# Designing a minibinder for SecB

The target is preprotein translocase subunit SecB from Burkholderiaceae: MTTTSKGKDQVVDSGTELKPFPLHAIQLADLRVLEVSLRANLDVRKTEAPGQFQFEAGHGDYQAERKRIRVKVSAKMGEIDDGISPFSLKIELIGTFVVDTSRFREEHVLQWAKTNAPLVLYPYLREQVYGLTARAGFNPAVLPLLEIPTFRLITQADGEVKVVTSREGSND

The starting minibinder is: MSLDIRVNIEELKKQGGRARLEVESNGKKFTLYIRLEDDKVIFDFDYESEDGTKMPVRIIMKYPPLKDLNN

Modelled complex:
């Protein structure tokens, strides 16, 4: 009771040392723009962005000797000469991620690159789309805030594709 | 709760490379169309923004490692 609290070593030790806020085990070390393009359709007299968009993601192999993996993401809006899009737009980025393997198991890196890296990179795409559309004289396009889920197809006994939440899939 | 959509490529191939799912996320229901092409899986759905506007969205996941990123 109070004698344990008077064990000043425990109180002083536990109360005086602040631990640093830990960084995530995987860090975005480099971000490179491969393409930033917009082409206006002169036949369309709209200033609003097209009402659709496409997101693409892919990754390279994990480079174990360098503890790194590259992930490419892109955004597209509109189609050239479709008669309804006021512009066509494409942005393409590559992120280089470095892994602290003392805190992250290497066999999980590819899964992380498929599921998490696109979420890390998506805000950069959003900023590029906004800035490019505004600079081109259109109403600035704001890509939606999305949960970009892990895309895994689970085959049930009847052969149907199923979507599961993370909580439902934790048993395995 | 995050949305976890899992794709078995080999099983999708056996089903003709296409699937259709009814999905519920954040209290909203939408139809997810899944299509396998040579090096990618394509997901198509309508995203409903907070003002009720629907926007077609295509998500493309290239599942084999991209050779041009391996250096």
């Amino acid at each position: 009771m109070t004698t344990t609290s008077k064990g000043k070593d425990q109180v002083v030790d536990s109360g005086t040392e602040l631990k640093p806020f830990p960084l995530h085990a995987i860090q975005l070390a480099d971000l490179r723009v491969l393409e930033v393009s917009l082409r206006a359709n002169l036949d369309v007299r709209k200033t609003e962005a097209p009402g659709q968009f496409q997101f693409e993601a892919g990754h390279g192999d994990y480079q174990a000797e360098r503890k790194r993996i590259r992930v490419k993401v892109s955004a597209k809006m509109g189609e050239i000469d479709d008669g309804i899009s006021p512009f066509s737009l494409k942005i393409e980025l590559i992120g280089t991620f470095v892994v602290d393997t003392s805190r992250f198991r290497e066999e999980h890196v590819l899964q992380w690159a498929k599921t998490n890296a696109p979420l890390v990179l998506y805000p950069y795409l959003r900023e590029q789309v906004y800035g490019l559309t505004a600079r081109a004289g259109f109403n600035p396009a704001v890509l939606p805030l999305l949960e970009i889920p892990t895309f895994r197809l689970i085959t049930q006994a009847d052969g149907e594709v199923k979507v599961v939440t993370s909580r439902e899939g934790s048993n395995d | 709760m995050s949305l976890d959509i899992r794709v078995n490529i080999e099983e999708l191939k056996k089903q003709g490379g296409r699937a259709r799912l009814e999905v519920e996320s954040n209290g909203k229901k939408f139809t997810l169309y899944i299509r396998l092409e040579d090096d990618k899986v394509i997901f198509d759905f309508d995203y409903e923004s907070e003002d009720g506007t629907k926007m077609p969205v295509r998500i493309i996941m290239k599942y084999p490692p991209l050779k041009d990123l391996n250096n």

All structures and binding effects described here are computed predictions, and none is an experimental measurement.

## The binder's tail and helix

What happens with Pro65Leu, in the binder's C-terminal tail, where the proline rests against the target's Gly60 and Asp61? The variant is a much poorer predicted binder than its parent, the starting design, and has no reliable placement on the target. Proline restricts the backbone, so its rigidity may help position the tail.

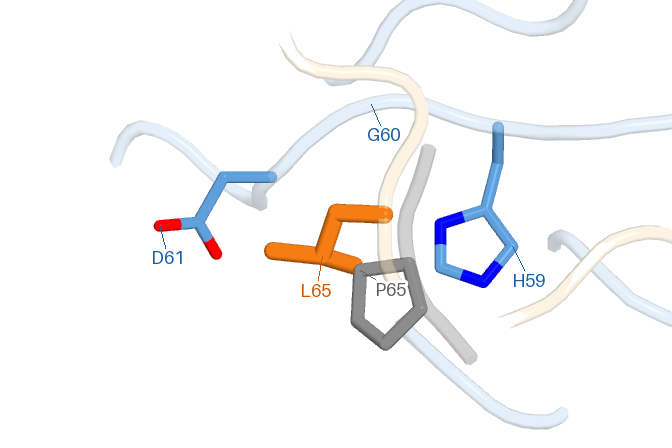
Pro65Leu near the target's His59, Gly60 and Asp61, with the old side chain gray, the new one orange and target residues blue. These views use one predicted model apiece and draw its polar contacts as dashes; the description keeps to bonds found in a majority of the models.

Does Gln15Asn matter, shortening a helix residue that only grazes the target's Val161? Predicted binding is about unchanged, and the parent stays. Asparagine makes no lasting target contact, so this position probably contributes little with either amide.

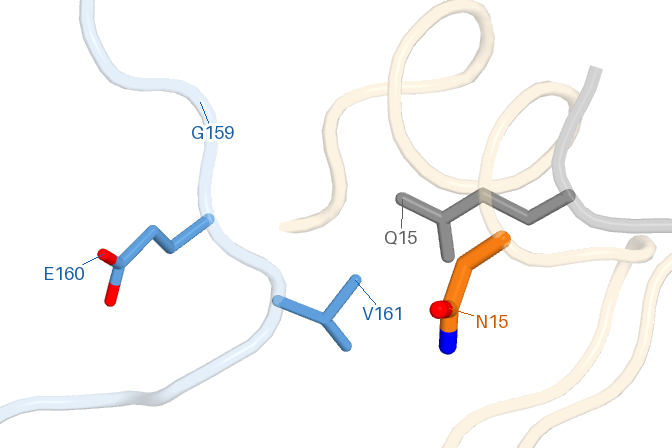
Gln15Asn near the target's Gly159, Glu160 and Val161.

## The binder's sheet and its surroundings

How about Leu21Tyr/Lys54Gln/Asp68Ala/Asn71Leu? Leu21 lies against the target's Val163 and Asp68 forms a salt bridge with its Lys72, while Lys54 and Asn71 have little or no contact. This is a much poorer predicted binder, with no dependable docking position. Crowding at position 21 or loss of the salt bridge could be responsible, but the mutations cannot be separated.

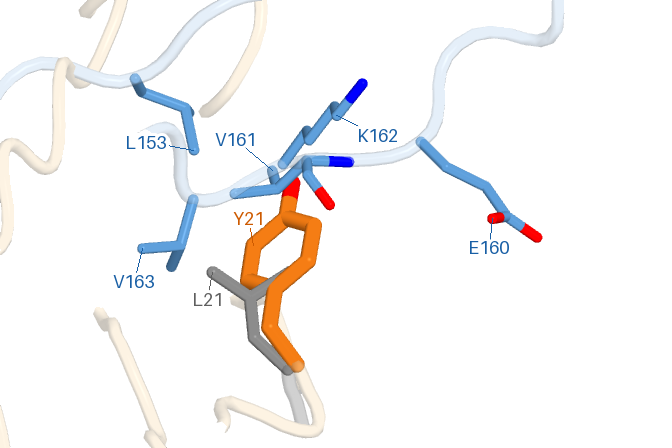
Leu21Tyr, overlaid on the parent's pose, near the target's Val161, Lys162 and Val163.

What follows from Asn8Asp/Ile34Leu/Phe43Met/Ile59Leu? The binder's Asn8 and Ile34 just brush the target, while Phe43 meets the target's Phe151 and Ile59 meets both Phe55 and Phe151. The result is a poorer predicted binder. Leu59 keeps its partners, but Met43 and the binder's unchanged Ile5 both lose Phe151. Thinner hydrophobic packing around that ring is a plausible cause.

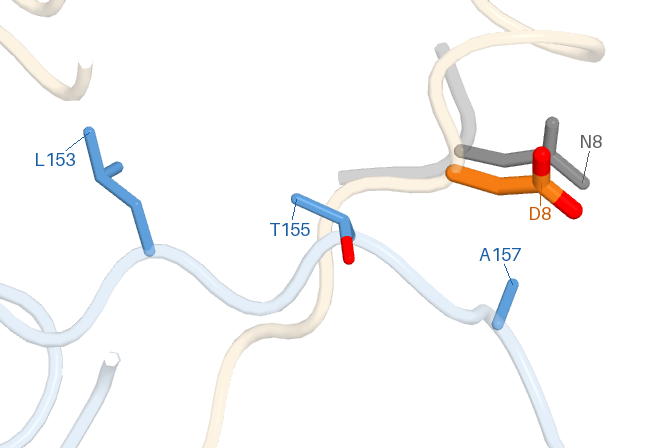
Asn8Asp near the target's Leu153, Thr155 and Ala157.

Does anything come of Leu12Val, at a helix position with no stable target contact? The variant is predicted to bind about as well as the parent and is not kept. Val12 now touches the target's Val161, and the binder's Ile9 reaches Leu153, yet these additions bring no evident gain.

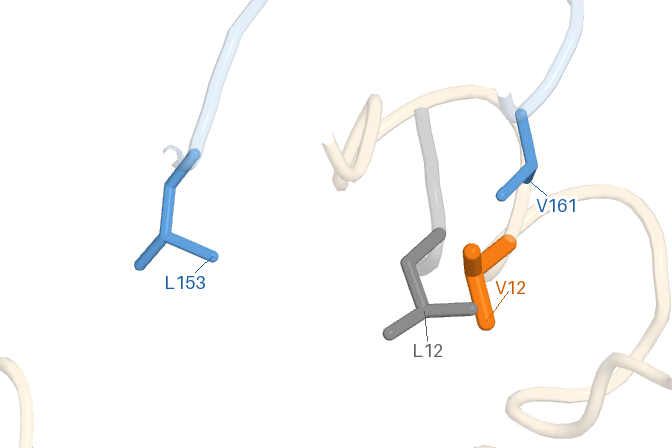
Leu12Val near the target's Leu153 and Val161.

What does Asp4Phe/Leu21Arg/Arg58Ser/Asp68Arg do? Asp4 and Asp68 form salt bridges with the target's Arg152 and Lys72, and Asp4 also pairs with the backbone of Val164. Leu21 touches the target's Val163, and Arg58 bonds to the backbone of Phe53 and Phe55.

It makes a much poorer predicted binder. Ser58 preserves its backbone bonds, which need no particular side chain, but both salt bridges and the pairing with Val164 vanish. Phe4 and Arg21 instead lean on the target's Thr150 and Thr165. Removing acids opposite positive target residues likely hurts, although no mutation is tested alone here.

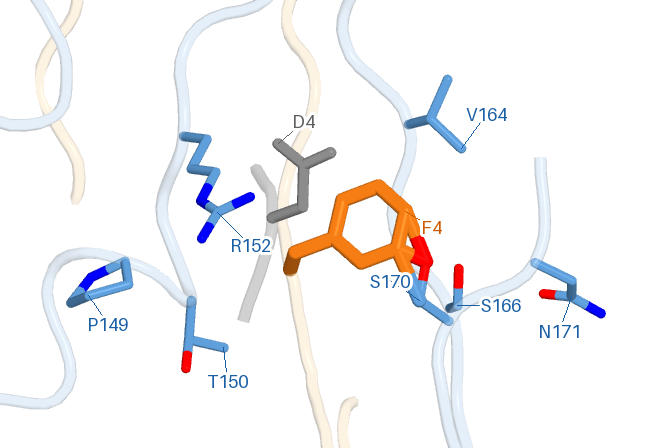
Asp4Phe near the target's Thr150, Arg152 and Val164.

And Ile5Met/Tyr47Asp/Met55Leu/Leu69Asn? On the target, Ile5 contacts Pro149, Phe151 and Val163; Tyr47 contacts Pro144 and Leu146; Met55 covers Gly51 to Phe53 and Pro144; and Leu69 nestles among His59, Arg70, Lys72 and Ile94. A much poorer predicted binder results, and its position on the target is uncertain. Putting charged or polar groups at 47 and 69 may undo hydrophobic packing in separate regions at once.

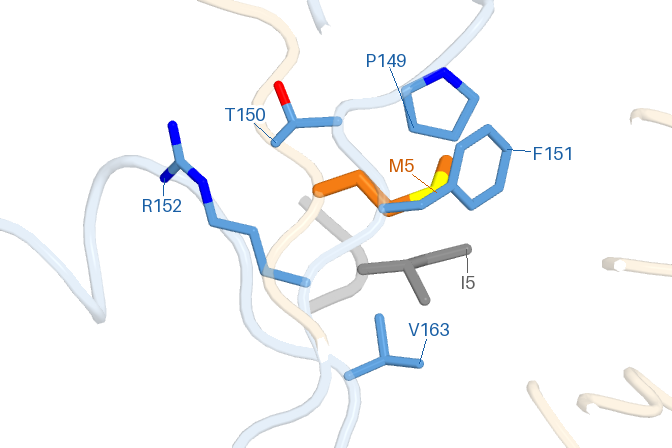
Ile5Met, overlaid on the parent's pose, near the target's Pro149, Phe151 and Val163.

What of Leu3Phe, where the first-strand leucine sits against the target's Pro149 and Val163? Predicted binding hardly moves, so the starting design remains the parent. The ring keeps Val163 and trades Pro149 for Thr165, apparently an even exchange.

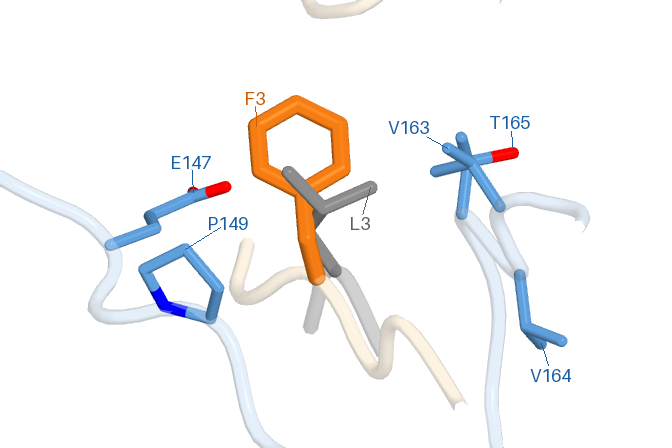
Leu3Phe near the target's Pro149, Val163 and Thr165.

## The fifth strand and its neighbors

What is the effect of Lys62Tyr? This fifth-strand lysine has a salt bridge to the target's Glu56 and a backbone hydrogen bond to its Ala57. The variant is a better predicted binder and becomes the parent. The backbone bond survives, the salt bridge goes, and the binder's Tyr63 gains a hydrogen bond from its backbone to the target's Lys114. Tyrosine may suit a strand better than lysine does, but the contacts do not clearly explain the gain.

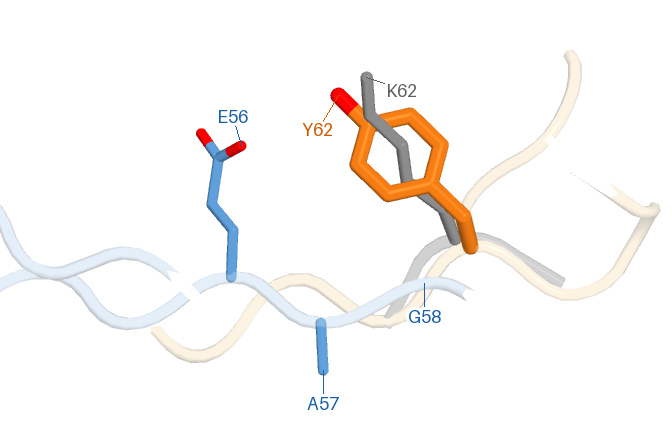
Lys62Tyr near the target's Glu56, Ala57 and Gly58.

How does this parent respond to Glu11Leu/Tyr47His/Leu66Phe/Leu69Asn? Glu11 touches the target's Gly159, Tyr47 its Pro144, and Leu66 its Gly58 and the His59 backbone, while Leu69 occupies the patch around Ile94.

The variant is a poorer predicted binder. Leu11 finds the target's Val161 and Lys162, and His47 keeps Pro144. Phe66 spreads over much of Leu69's former patch, but Asn69 only skims the target's Arg70, and the binder's Asp68 loses its salt bridge. The new packing may fail to compensate for these losses.

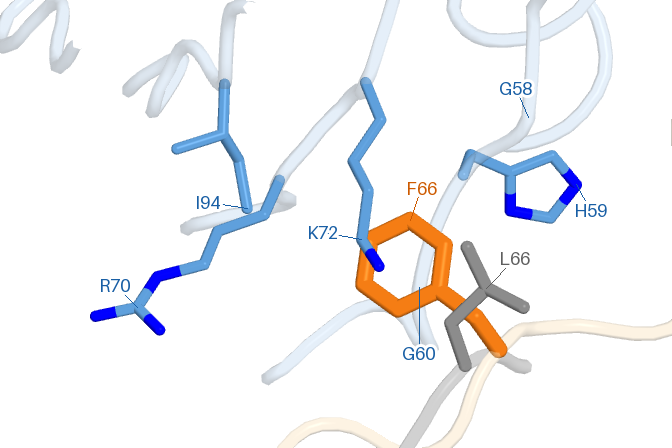
Leu66Phe near the target's His59, Arg70, Lys72 and Ile94.

What about the acidic set Asn8Asp/Met61Asp/Leu69Glu/Asn70Glu? In this parent, Asn8 bonds to the backbone of the target's Gln156, Met61 lies loosely by Phe151 and Leu153, Leu69 fills its patch, and Asn70 hydrogen-bonds to the target's Asp61. This gives a much poorer predicted binder, for which no trustworthy pose emerges. Charges in nonpolar surroundings are costly, and Glu70 might be repelled by the target's Asp61; either could contribute.

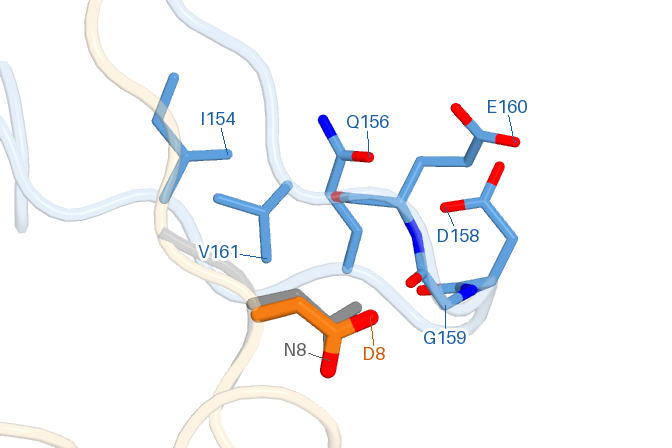
Asn8Asp, overlaid on the parent's pose, near the target's Gln156, Asp158 and Glu160.

Where does Asp4Glu/Met55Trp/Val57Ala/Pro64Lys lead? Asp4 holds the salt bridge to the target's Arg152, Met55 lies on Gly51 and Gln52, Val57 meets Phe53, and Pro64 grazes His59.

It yields a better predicted binder, and all four mutations are carried forward. Glu4 keeps the salt bridge and adds packing on the target's Thr150 and Arg152, while Trp55 extends to Pro50. The binder's Ala57 and Lys64 keep their predecessors' contacts, and its Ser25 and Asn26 gain hydrogen bonds to the target's Glu147, although the bond to Lys114 is lost. The longer acid and broader ring may both help, but neither can be credited individually.

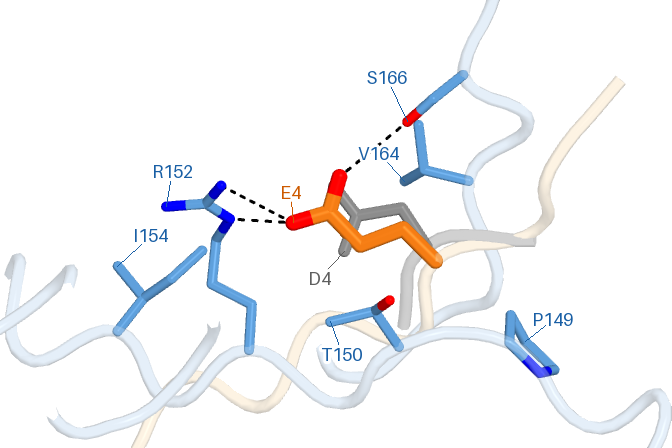
Asp4Glu near the target's Thr150, Arg152 and Val164.

What happens on adding Leu21Ala/Ala57Val/Leu66Tyr/Asn71Asp? Leu21 now rests on the target's Val161 and Lys162, the binder's Ala57 on Phe53, and Leu66 on Gly58, while Asn71 makes a backbone hydrogen bond to the target's Arg70. The variant is a much poorer predicted binder. Val57 keeps Phe53 and Tyr66 reaches Lys72, but Ala21 and Asp71 scarcely meet the target, and the binder's Tyr47 loses Gly51 and Phe53. The damage may come from these scattered losses together.

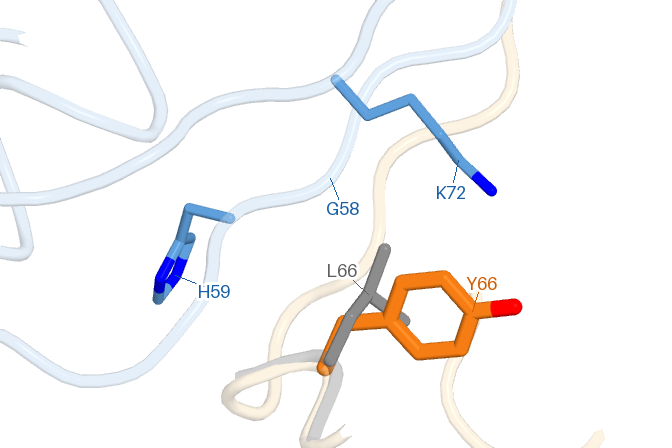
Leu66Tyr near the target's Gly58, His59 and Lys72.

## The first strand and the helix

What does the charge reversal Arg6Glu do? The binder's arginine sits close to the target's like-charged Arg152, packs on Ile154 and Val164, and pairs with the Lys162 backbone. Predicted binding is essentially the same, and the parent stands. Glu6 still touches Arg152 and Ile154 but forms no salt bridge and loses Val164 and Lys162, perhaps offsetting any relief from repulsion.

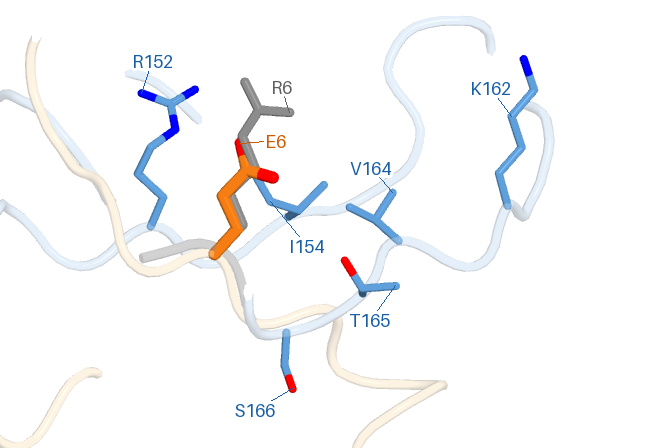
Arg6Glu near the target's Arg152, Ile154 and Val164.

And Glu4Leu, replacing the acid that pairs with the target's Arg152? This is a poorer predicted binder. Leucine packs on Arg152 and Val164 and retains the backbone bond to Val164, but cannot form the salt bridge. Together with the earlier variants at position 4, this single mutation suggests that the negative charge matters.

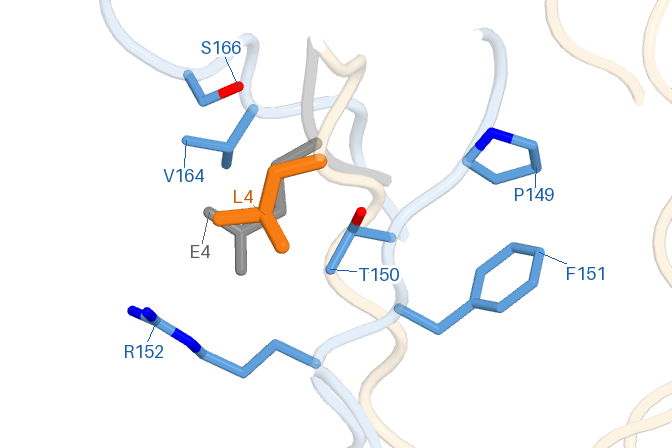
Glu4Leu near the target's Thr150, Arg152 and Val164.

What about Leu12Ala, now that this leucine touches the target's Val161? A poorer predicted binder comes out. Alanine loses that contact, while the binder's Glu4 loses its salt bridge and Ile5 its backbone bond to the target's Thr150. Since valine was tolerated in the starting design, some hydrophobic bulk here may steady the neighboring strand.

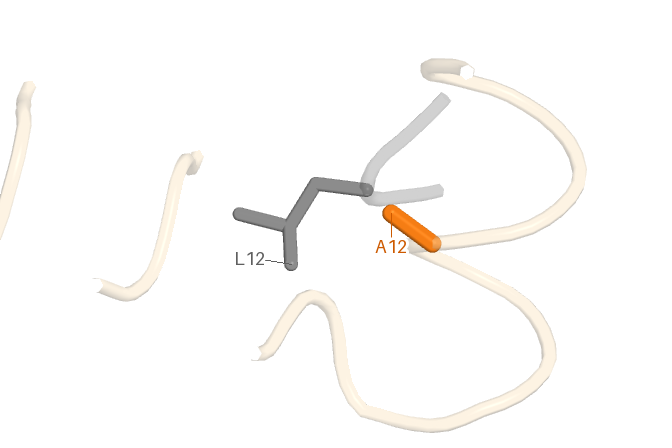
Leu12Ala, with the parent overlaid on the new pose and no target residue near enough to draw.

## What SecB asks of a binder

The best design carries Asp4Glu/Met55Trp/Val57Ala/Lys62Tyr/Pro64Lys and is a much better predicted binder than the start, with a confidently modelled interface: MSLEIRVNIEELKKQGGRARLEVESNGKKFTLYIRLEDDKVIFDFDYESEDGTKWPARIIMYYKPLKDLNN

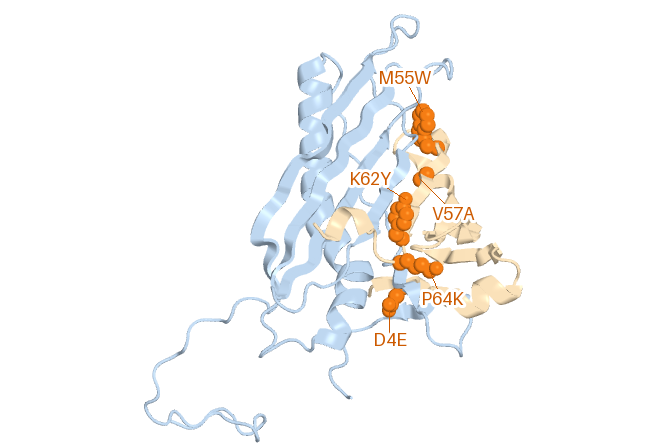
The whole final complex, with the target pale blue, the binder pale orange and side chains that differ from the start as orange spheres.

The predictions favor backbone pairing along both sides of the binder's sheet. Its first strand runs between the target's Thr150–Ile154 and Lys162–Ser166 segments, and its fifth follows Phe53–Ala57. In between, hydrophobic binder residues Ile5, Phe43 and Ile59 gather around the target's Phe151, while Tyr47 covers Pro144 and Leu146.

They also favor an acid at binder position 4 facing the target's Arg152, a branched hydrophobic residue at 12, and proline at 65. Tyrosine is preferred to lysine at 62, and in the best design it hydrogen-bonds to the target's Glu56. With less certainty, because they changed only in combinations, the predictions support Trp55, leucines at 21 and 69, and Asp68. Positions 3, 6 and 15 tolerate the substitutions tried.

The changes to avoid, by these predictions, are removing the acid at 4, shrinking 12 to alanine, swapping Pro65 for leucine and, probably, placing polar or charged side chains in the hydrophobic patches.